Mutating a nanobody against a Cognatishimia globin domain-containing protein

Target, the globin domain-containing protein from Cognatishimia: MADLTKDEVKLIQDSYRGIKLQQGYLAEAFYRILFRNTPAARDLFPEEMSGQLEKFSDMLEFIVNNLSTPWLFTGKIKRLGRRHVNYNAEAEHYDLVGEALIQAVEDMAPRTLTDAEIAAWEKAYRGIASMMKDAAYTDAA

Starting nanobody, numbered sequentially along the chain: EVQLVESGGGLVQAGESLRLSCAASGSIFDIILMGWYRQPPGKQREGVAAINGDGIATYAESVKGRFAISKANAKNTVYLQMNSLRPEDTAVYYCKVVNSDGAYWGQGTQVTVSS

This is the structural model for those sequences.
């Protein structure tokens, strides 16, 4: 998170605002892509998804709006990472989630995102995933 | 794969109406969203209206009350009824479909509203 430049934060926030017209659909797109690419992941989630879609949307919006002030969400991210230890979360799971997220963002965008915008989203996701993994394996010890 | 064919664009006077159509074919199952986007001259493409599989529609604030999105499931076609057109509605209008495989775009249809 400390590695995001002001320009990268702006690229993410501006592209996210362009998606916001269809913000409920972003969460649906994410989970459909994730479950298509990784069918076994479906078993980790409840059959009724409306609560999960809402939680995803709320967390994403909170993180995106506060990318310049990461201390506002770091504790939530670390708690989320610790919970994933109990679900046998592996590095490959974080990669699959990241791929589904970036694909969903690209699909829901009102235009083709630039390489810089995609890279900024990927960099932000890698930072969050790193926080989750560090919390899962370092603090749980 | 989804193929999209748009029609209905053209030149009209301010205050008039147009109806855009977008016929989808190919892998049209598992559709999350069908929608209309526009790119005004010299600006980035922006969302105009979208409709999901349940028929729930969303609209940009600038077009609420003037534009209506609808779909004809039997024809796999989404429509955009554009009423009370203004010169600022001038743009290339694009149809979009999203399923779990990705986003698919039409080639665009020009709408020009003269004052």
């Amino acid at each position: 998170m400390a590695d995001l430049t002001k320009d990268e934060v702006k690229l993410i926030q501006d592209s996210y605002r362009g998606i916001k017209l269809q913000q409920g659909y972003l969460a649906e797109a994410f989970y459909r892509i994730l479950f298509r690419n990784t069918p076994a992941a479906r078993d980790l989630f409840p059959e009724e998804m409306s609560g999960q879609l809402e939680k995803f949307s709320d967390m994403l919006e909170f993180i995106v709006n506060n990318l310049s002030t990461p201390w506002l969400f770091t504790g939530k991210i670390k708690r989320l990472g610790r919970r994933h230890v109990n679900y046998n979360a592996e590095a490959e799971h974080y990669d699959l989630v990241g791929e589904a997220l970036i694909q969903a963002v690209e699909d829901m965008a009102p235009r083709t995102l630039t390489d810089a915008e995609i890279a900024a989203w990927e960099k932000a996701y890698r930072g969050i995933a790193s926080m989750m993994k560090d919390a899962a394996y370092t603090d749980a010890a | 794969e989804v193929q999209l064919v748009e029609s209905g664009g053209g030149l009209v006077q301010a205050g008039e109406s147009l109806r855009l159509s977008c016929a989808a074919s190919g892998s049209i199952f598992d559709i999350i969203l069908m929608g209309w986007y526009r790119q005004p001259p010299g600006k980035q493409r922006e969302g105009v209206a979208a409709i999901n599989g349940d028929g729930i529609a969303t609209y940009a604030e600038s077009v609420k009350g003037r534009f209506a999105i609808s779909k004809a499931n039997a024809k796999n076609t989404v429509y955009l009824q554009m009423n009370s057109l203004r010169p600022e509605d001038t743009a290339v209008y694009y149809c979009k479909v999203v399923n779990s495989d990705g986003a698919y775009w039409g080639q665009g249809t020009q709408v020009t509203v003269s004052s």

All structures and binding effects here are model predictions, and experiments might show something different.

Round 1. Mutant S100Y preserved predicted binding at about the level of the starting nanobody, which served as the reference. The mutation replaced a small hydroxyl side chain in CDR3 with a large aromatic one. Neither version could be placed reliably on the target, so there were no contacts to compare, and the tyrosine was not kept.

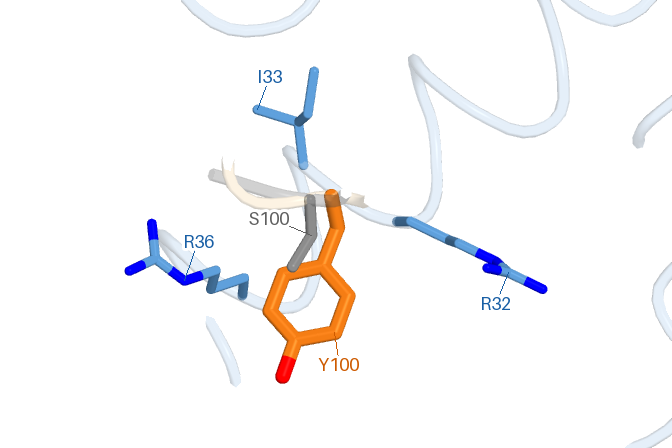
S100Y near target Arg32, Ile33 and Arg36, with the old side chain gray, the new one orange and target residues blue. These views use one predicted model apiece and draw its polar contacts as dashes; the text goes by what most predictions agree on, which may be fewer bonds.

Round 2. The bottom line on D30N+D101R was essentially unchanged predicted binding. The pair removed two negative charges from the binder and added a positive one. Asn30 in CDR1 grazed the target's Arg32, while Arg101 in CDR3 lay against the target's Arg36. Arginines can stack despite their shared charge, but these contacts brought no evident advantage, and the reference stayed.

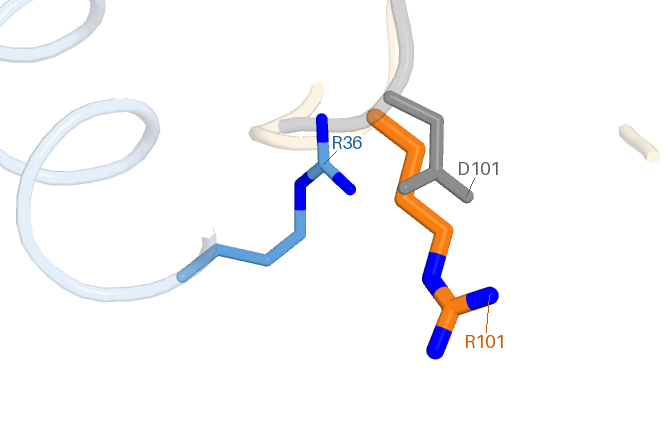
D101R beside target Arg36.

Round 3. Predicted affinity after K96S+S100Q stood below that of the reference. Within CDR3, a long, charged lysine became a short serine, and a serine became a longer polar amide. With no trustworthy placement before or after, the loss could not be traced to either mutation, and both were discarded.

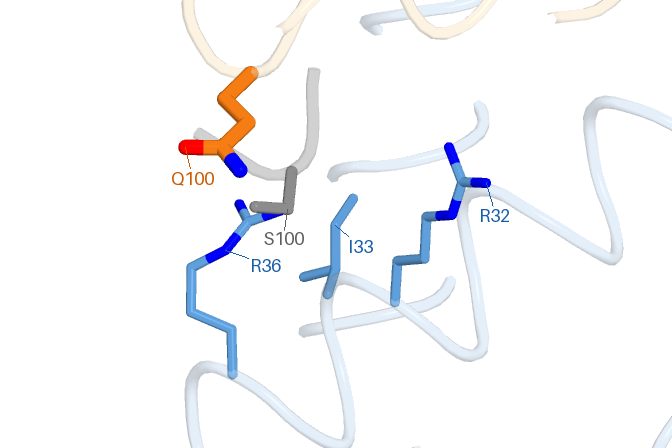
S100Q with target Arg32, Ile33 and Arg36.

Round 4. According to the prediction, the D30Q+A103N variant bound worse than the reference. It put neutral amides in place of an acid in CDR1 and a methyl group in CDR3. The binding geometry remained uncertain, leaving no structural explanation, and the pair was dropped.

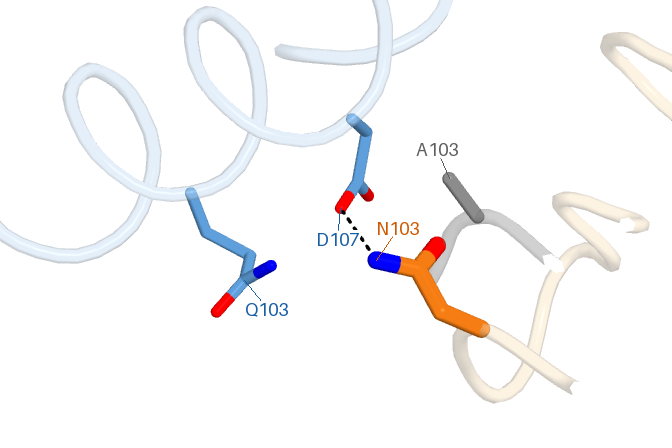
A103N in the binder, alongside target Gln103 and Asp107.

Round 5. Relative to the reference, N52M made the nanobody a poorer predicted binder and was rejected. As a lone mutation, it showed that methionine suited this CDR2 position less well than asparagine in the starting sequence. Losing the amide's hydrogen-bonding ability was one possible reason, though no dependable complex was available to check it.

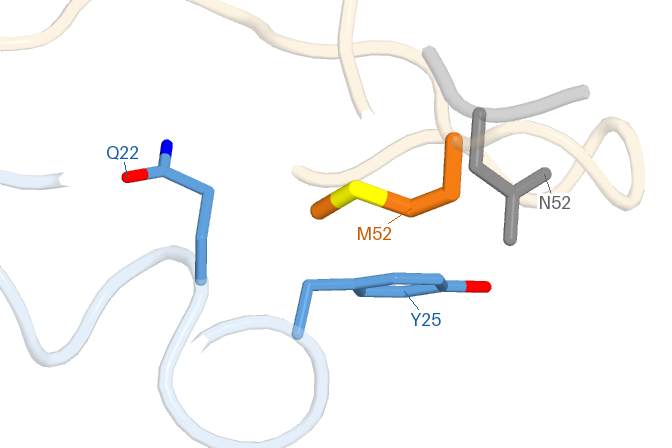
N52M near target Gln22 and Tyr25.

Round 6. Mutant D30N+I32V had diminished predicted binding. Both mutations were conservative ones in CDR1, neutralizing a charge and trimming one carbon from a hydrophobic side chain. D30N had also appeared in the neutral pair of round 2, which cast some suspicion on the valine without isolating it. The complex was again unresolved, and the starting nanobody remained the reference.

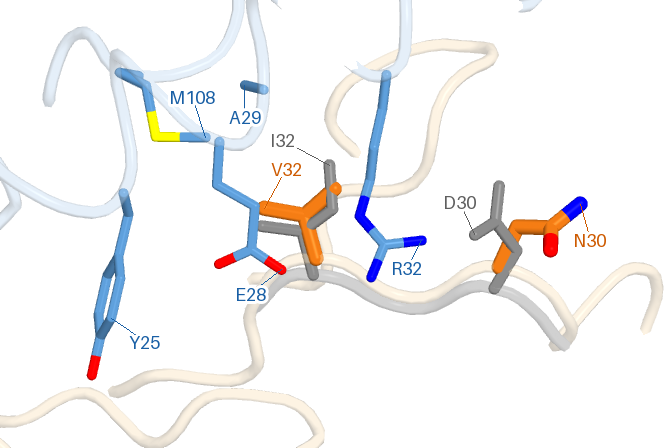
D30N+I32V with target Tyr25, Glu28, Ala29, Arg32 and Met108.

Round 7. For I32F+A50F, the bottom line was improved predicted binding. Where the reference had lacked a settled position, this variant docked in a defined way. Phe32 in CDR1 rested against Glu28, Ala29 and Arg32 on a target helix, and Phe50 in CDR2 met the target's Leu21, Gln22 and Tyr25. The added nonpolar surface plausibly anchored the nanobody, although the two rings' shares could not be separated. This became the reference.

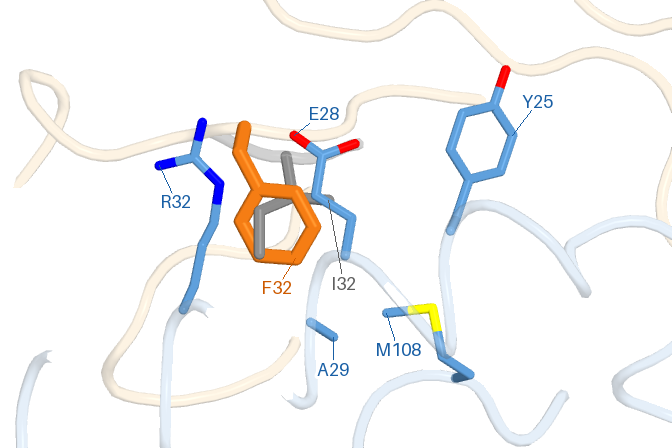
I32F among target Tyr25, Glu28, Ala29, Arg32 and Met108.

Round 8. Computed affinity after L33F stood above that of the reference. In CDR1, Leu33 had contacted the target's helical residues Tyr25 and Met108; Phe33 kept both and also reached Gln22. Elsewhere, binder Tyr37 lost its hydrogen bond to the backbone of target Met108, and binder Thr58 stopped packing against target Tyr25. The gain despite these losses suggested that a flat ring fitted between the tyrosine and methionine better than leucine did. Phe33 was carried forward.

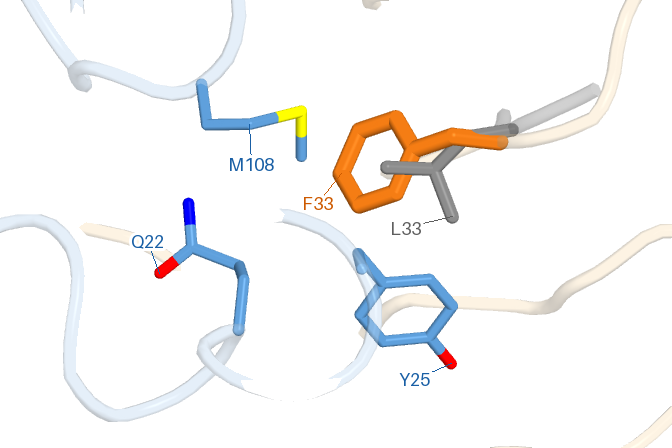
L33F with target Gln22, Tyr25 and Met108.

Round 9. The prediction had the I51M+S100L variant binding better than the reference, and both mutations were adopted. Binder position 51 in CDR2 only brushed target Tyr25, before and after. Ser100 had offered a backbone hydrogen bond to target Arg36. Leu100 kept it, added another to target Gln103, and nestled against target Arg32, Ile33 and Arg36, where an isoleucine and two arginine stems offered nonpolar surface.

Meanwhile, binder Phe50 and Thr58 gained backbone hydrogen bonds to target Tyr25, and binder Asn52 bonded to target Glu28, which binder Phe32 no longer contacted. The leucine looked the likelier contributor, but it was not tested alone.

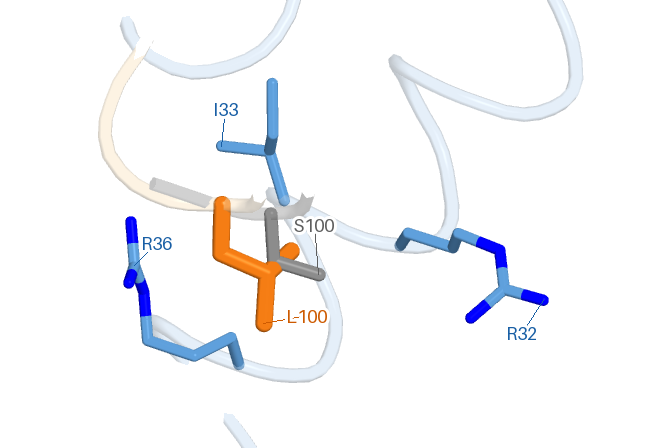
S100L with target Arg32, Ile33 and Arg36.

Round 10. Compared with the reference, F32I+Y59V made the nanobody a better predicted binder and became the new reference. Restoring the binder's original Ile32 kept the contacts that phenylalanine had made with target Ala29 and Arg32, so a ring was evidently unnecessary there. Position 59 in CDR2 had no consistent contact as either residue. Binder Asp54 also came near target Glu28, normally an unfavorable pairing of acids. The contacts did not explain the gain.

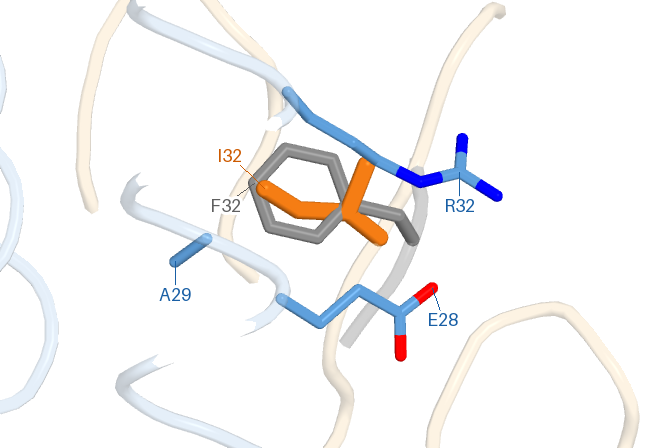
F32I beside target Glu28, Ala29 and Arg32.

Round 11. Mutant A57T+T58D showed sharply diminished predicted binding and was set aside. In CDR2, position 57 stayed at the fringe of target Tyr25. Thr58 had leaned on Gln23 in a target loop and hydrogen-bonded to Tyr25 through both backbone and side chain; Asp58 retained only the backbone bond. Binder Phe50 also lost its bond to that tyrosine. A weakened network around Tyr25 was a plausible cause, though Thr57 could have contributed.

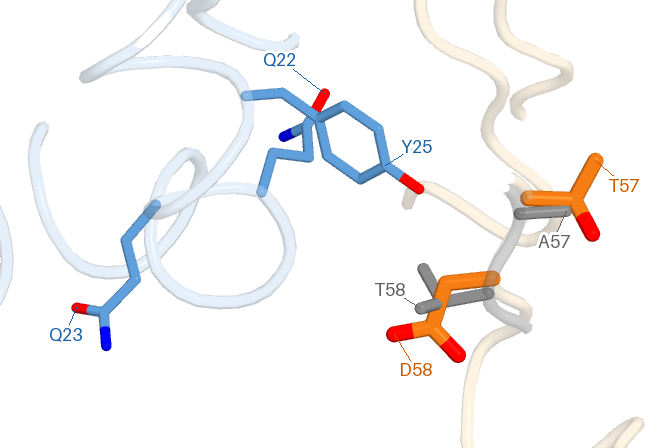
A57T+T58D with target Gln22, Gln23 and Tyr25.

Round 12. The bottom line on F33M+G102Y was much poorer predicted binding, so neither was kept. Met33 maintained the binder's contacts with target Tyr25 and Met108 and added Gln22. In CDR3, Gly102 had skimmed target Gln103 and Asp107, whereas Tyr102 found no lasting partner.

The rest of the interface shifted. Binder Ile31, Ile32 and Tyr37 gained interactions, and Asp54 moved away from target Glu28, but binder Asn52 and Lys96 lost hydrogen bonds to target Glu28 and the Met108 backbone, respectively. Either the loss of a rigid ring or the loss of glycine's flexibility might have been responsible.

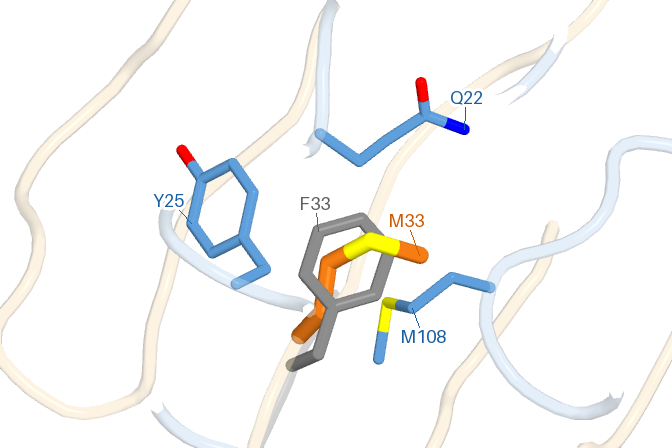
F33M with target Gln22, Tyr25 and Met108.

Round 13. Modelled affinity after I32Q+N99H fell far below that of the reference, which was retained. The binder's polar Gln32 still met target Arg32 but gave up Ala29, a natural partner for isoleucine. In CDR3, His99 lost the faint contact Asn99 had made with target Asp107. Its neighbors suffered too: Leu100 parted from target Ile33 and Gln103, and Asp101 lost its salt bridge to target Arg36. The damage thus appeared to extend beyond the mutated side chains.

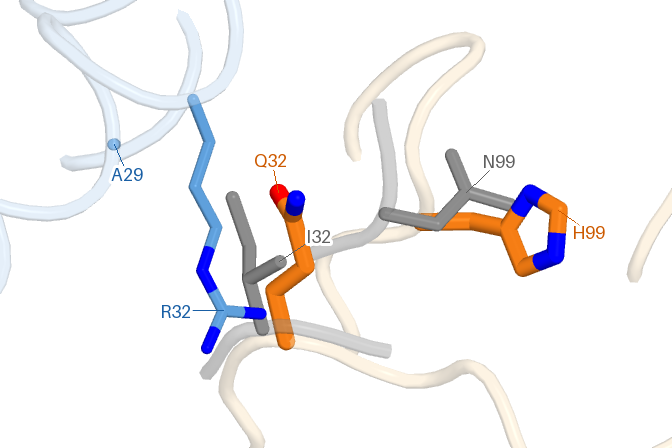
I32Q+N99H with target Ala29 and Arg32.

Round 14. According to the prediction, the N52D+V98I variant bound far worse than the reference, and it was dropped. Binder Asp52 sat against target Tyr25 and Glu28 as Asn52 had, but the hydrogen bond to Glu28 gave way to two neighboring negative charges. In CDR3, Ile98 kept valine's contact with target Asp107 and added Met108. Repulsion at position 52 seemed the likelier culprit. Like the methionine of round 5, aspartate lacked asparagine's hydrogen-bond donor.

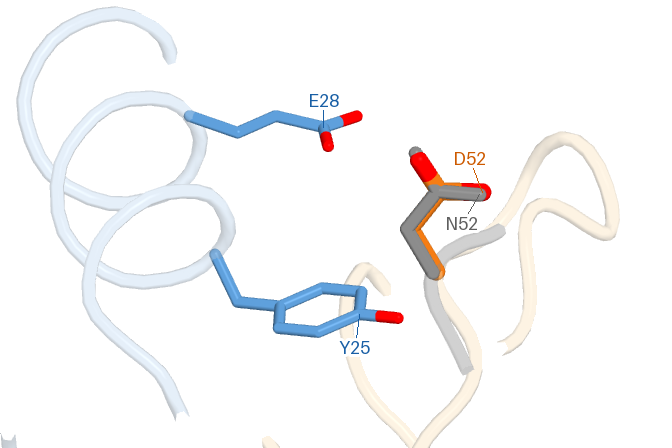
N52D beside target Tyr25 and Glu28.

Round 15. Relative to the reference, I32G+L100F made the nanobody a far poorer predicted binder. Stripped of its side chain, binder Gly32 left target Ala29 and scarcely reached Arg32. Binder Phe100 still lay along target Arg32 and Arg36 but lost Ile33 and both backbone hydrogen bonds. Binder Phe50, Lys96 and Ala103 each lost an interaction as well. Too little bulk at one site and too much at the other may have unseated the loops, and the pair was rejected.

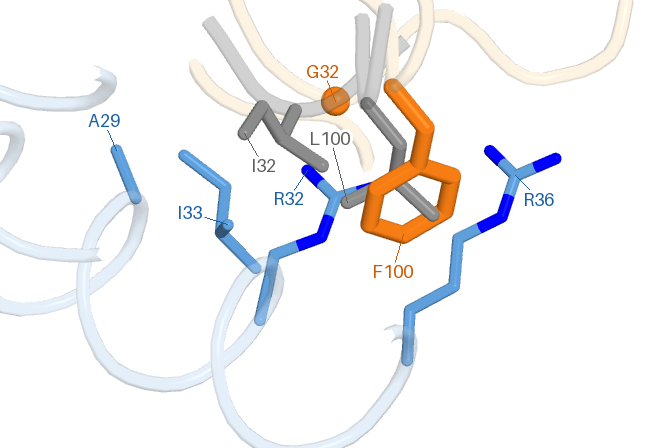
I32G+L100F with target Ala29, Arg32, Ile33 and Arg36.

Round 16. Mutant F33W+L100K had greatly diminished predicted binding and was discarded. The reference's contacts through Phe33 and Leu100 had no counterparts to inspect, because the variant could not be docked reliably. Tryptophan may have been too large for the space by target Tyr25 and Met108, and lysine may have been repelled by target Arg32 and Arg36, but both ideas remained conjecture.

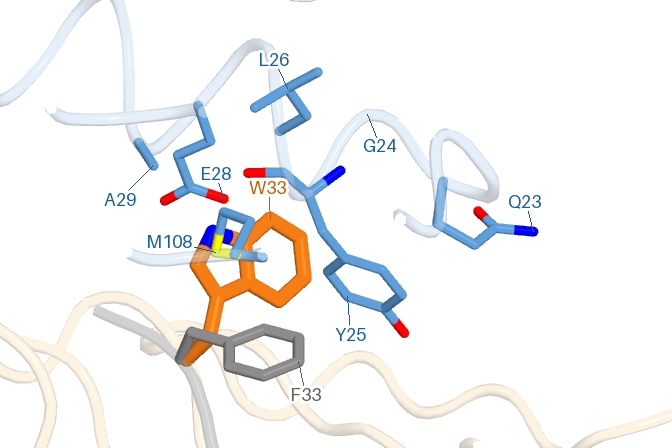
F33W, overlaid on the reference's pose, with target Gln23, Gly24, Tyr25, Leu26, Glu28, Ala29 and Met108.

Round 17. For L100I+G102L, the bottom line was much weaker predicted binding, leaving the reference in place. Binder Ile100 touched the same target residues as leucine, Arg32, Ile33 and Arg36, but lost the backbone hydrogen bond to Arg36. Binder Leu102 grazed target Asp107 and no longer reached Gln103. These modest differences did not fully explain so large a drop. Branching next to the backbone at 100, or replacing the glycine as in round 12, might have strained CDR3.

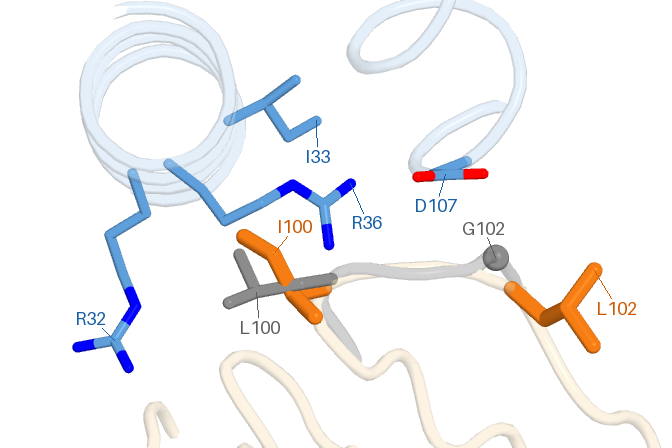
L100I+G102L with target Arg32, Ile33, Arg36 and Asp107.

Round 18. Predicted affinity after F33L+L100D stood far below that of the reference, and neither mutation was kept. Binder Leu33 contacted target Gln22 and Tyr25 but lost Met108. Binder Asp100 formed a salt bridge with target Arg32, while giving up Ile33 and the backbone bond to Gln103. Elsewhere in the binder, Asp30 and Ile32 gained interactions and Asp54 left target Glu28, but Asn52 and Thr58 each lost a hydrogen bond. The salt bridge evidently could not offset the combined changes, which included undoing the favorable mutation of round 8.

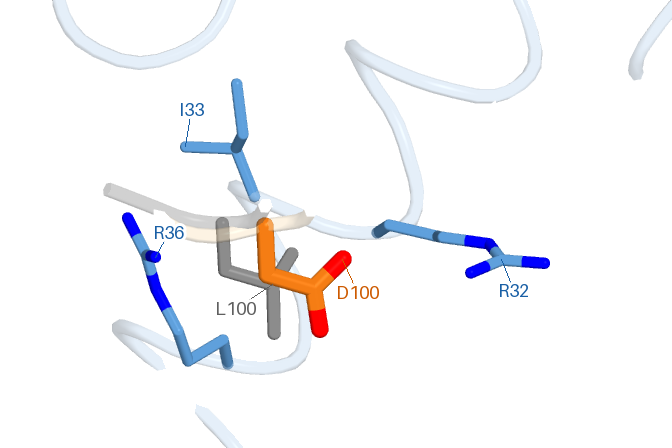
L100D with target Arg32, Ile33 and Arg36.

The best design overall was the reference from round 10. It carried L33F+A50F+I51M+Y59V+S100L, had a confidently modelled interface, and was predicted to bind far better than the starting nanobody.

Final nanobody: EVQLVESGGGLVQAGESLRLSCAASGSIFDIIFMGWYRQPPGKQREGVAFMNGDGIATVAESVKGRFAISKANAKNTVYLQMNSLRPEDTAVYYCKVVNLDGAYWGQGTQVTVSS

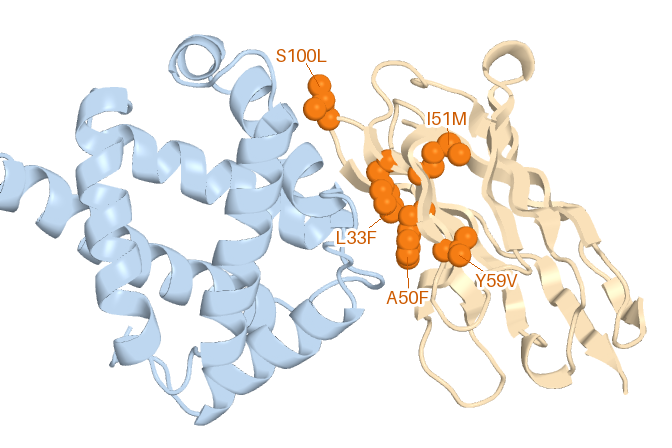
The whole final complex, with the target pale blue, the binder pale orange and side chains that differ from the start as orange spheres.

The predictions favored a binder that surrounded the target's Tyr25 with well-fitted nonpolar groups and hydrogen bonds. Phenylalanine at binder position 33, spanning target Tyr25 and Met108, had the clearest support because it was tested alone. Binder Phe50 lay against target Lys20 and Tyr25, while binder Ile56 and Thr58 contacted target Gln23 and bonded to Tyr25. Position 52 was best served by a neutral amide able to donate a hydrogen bond to target Glu28.

Farther along the same target helix, the predictions favored medium-sized hydrophobic side chains: binder Ile32 against Ala29 and Arg32, and binder Leu100 against Arg32, Ile33 and Arg36, with binder Asp101 supplying the countercharge to Arg36. At the other patch, binder Lys96 bonded to the target backbone from Asp107 to Ala109, binder Val98 and Ala103 met Asp107, and the framework's Tyr37 and Trp105 rested on target Pro110.

In this final interface, the predictions argued against acids at binder positions 52 and 58, glycine or glutamine at 32, smaller or larger replacements for Phe33, charged or differently shaped replacements for Leu100, and bulk at Gly102. These warnings came mostly from paired mutations, so each marked a likely liability whose individual cost remained uncertain.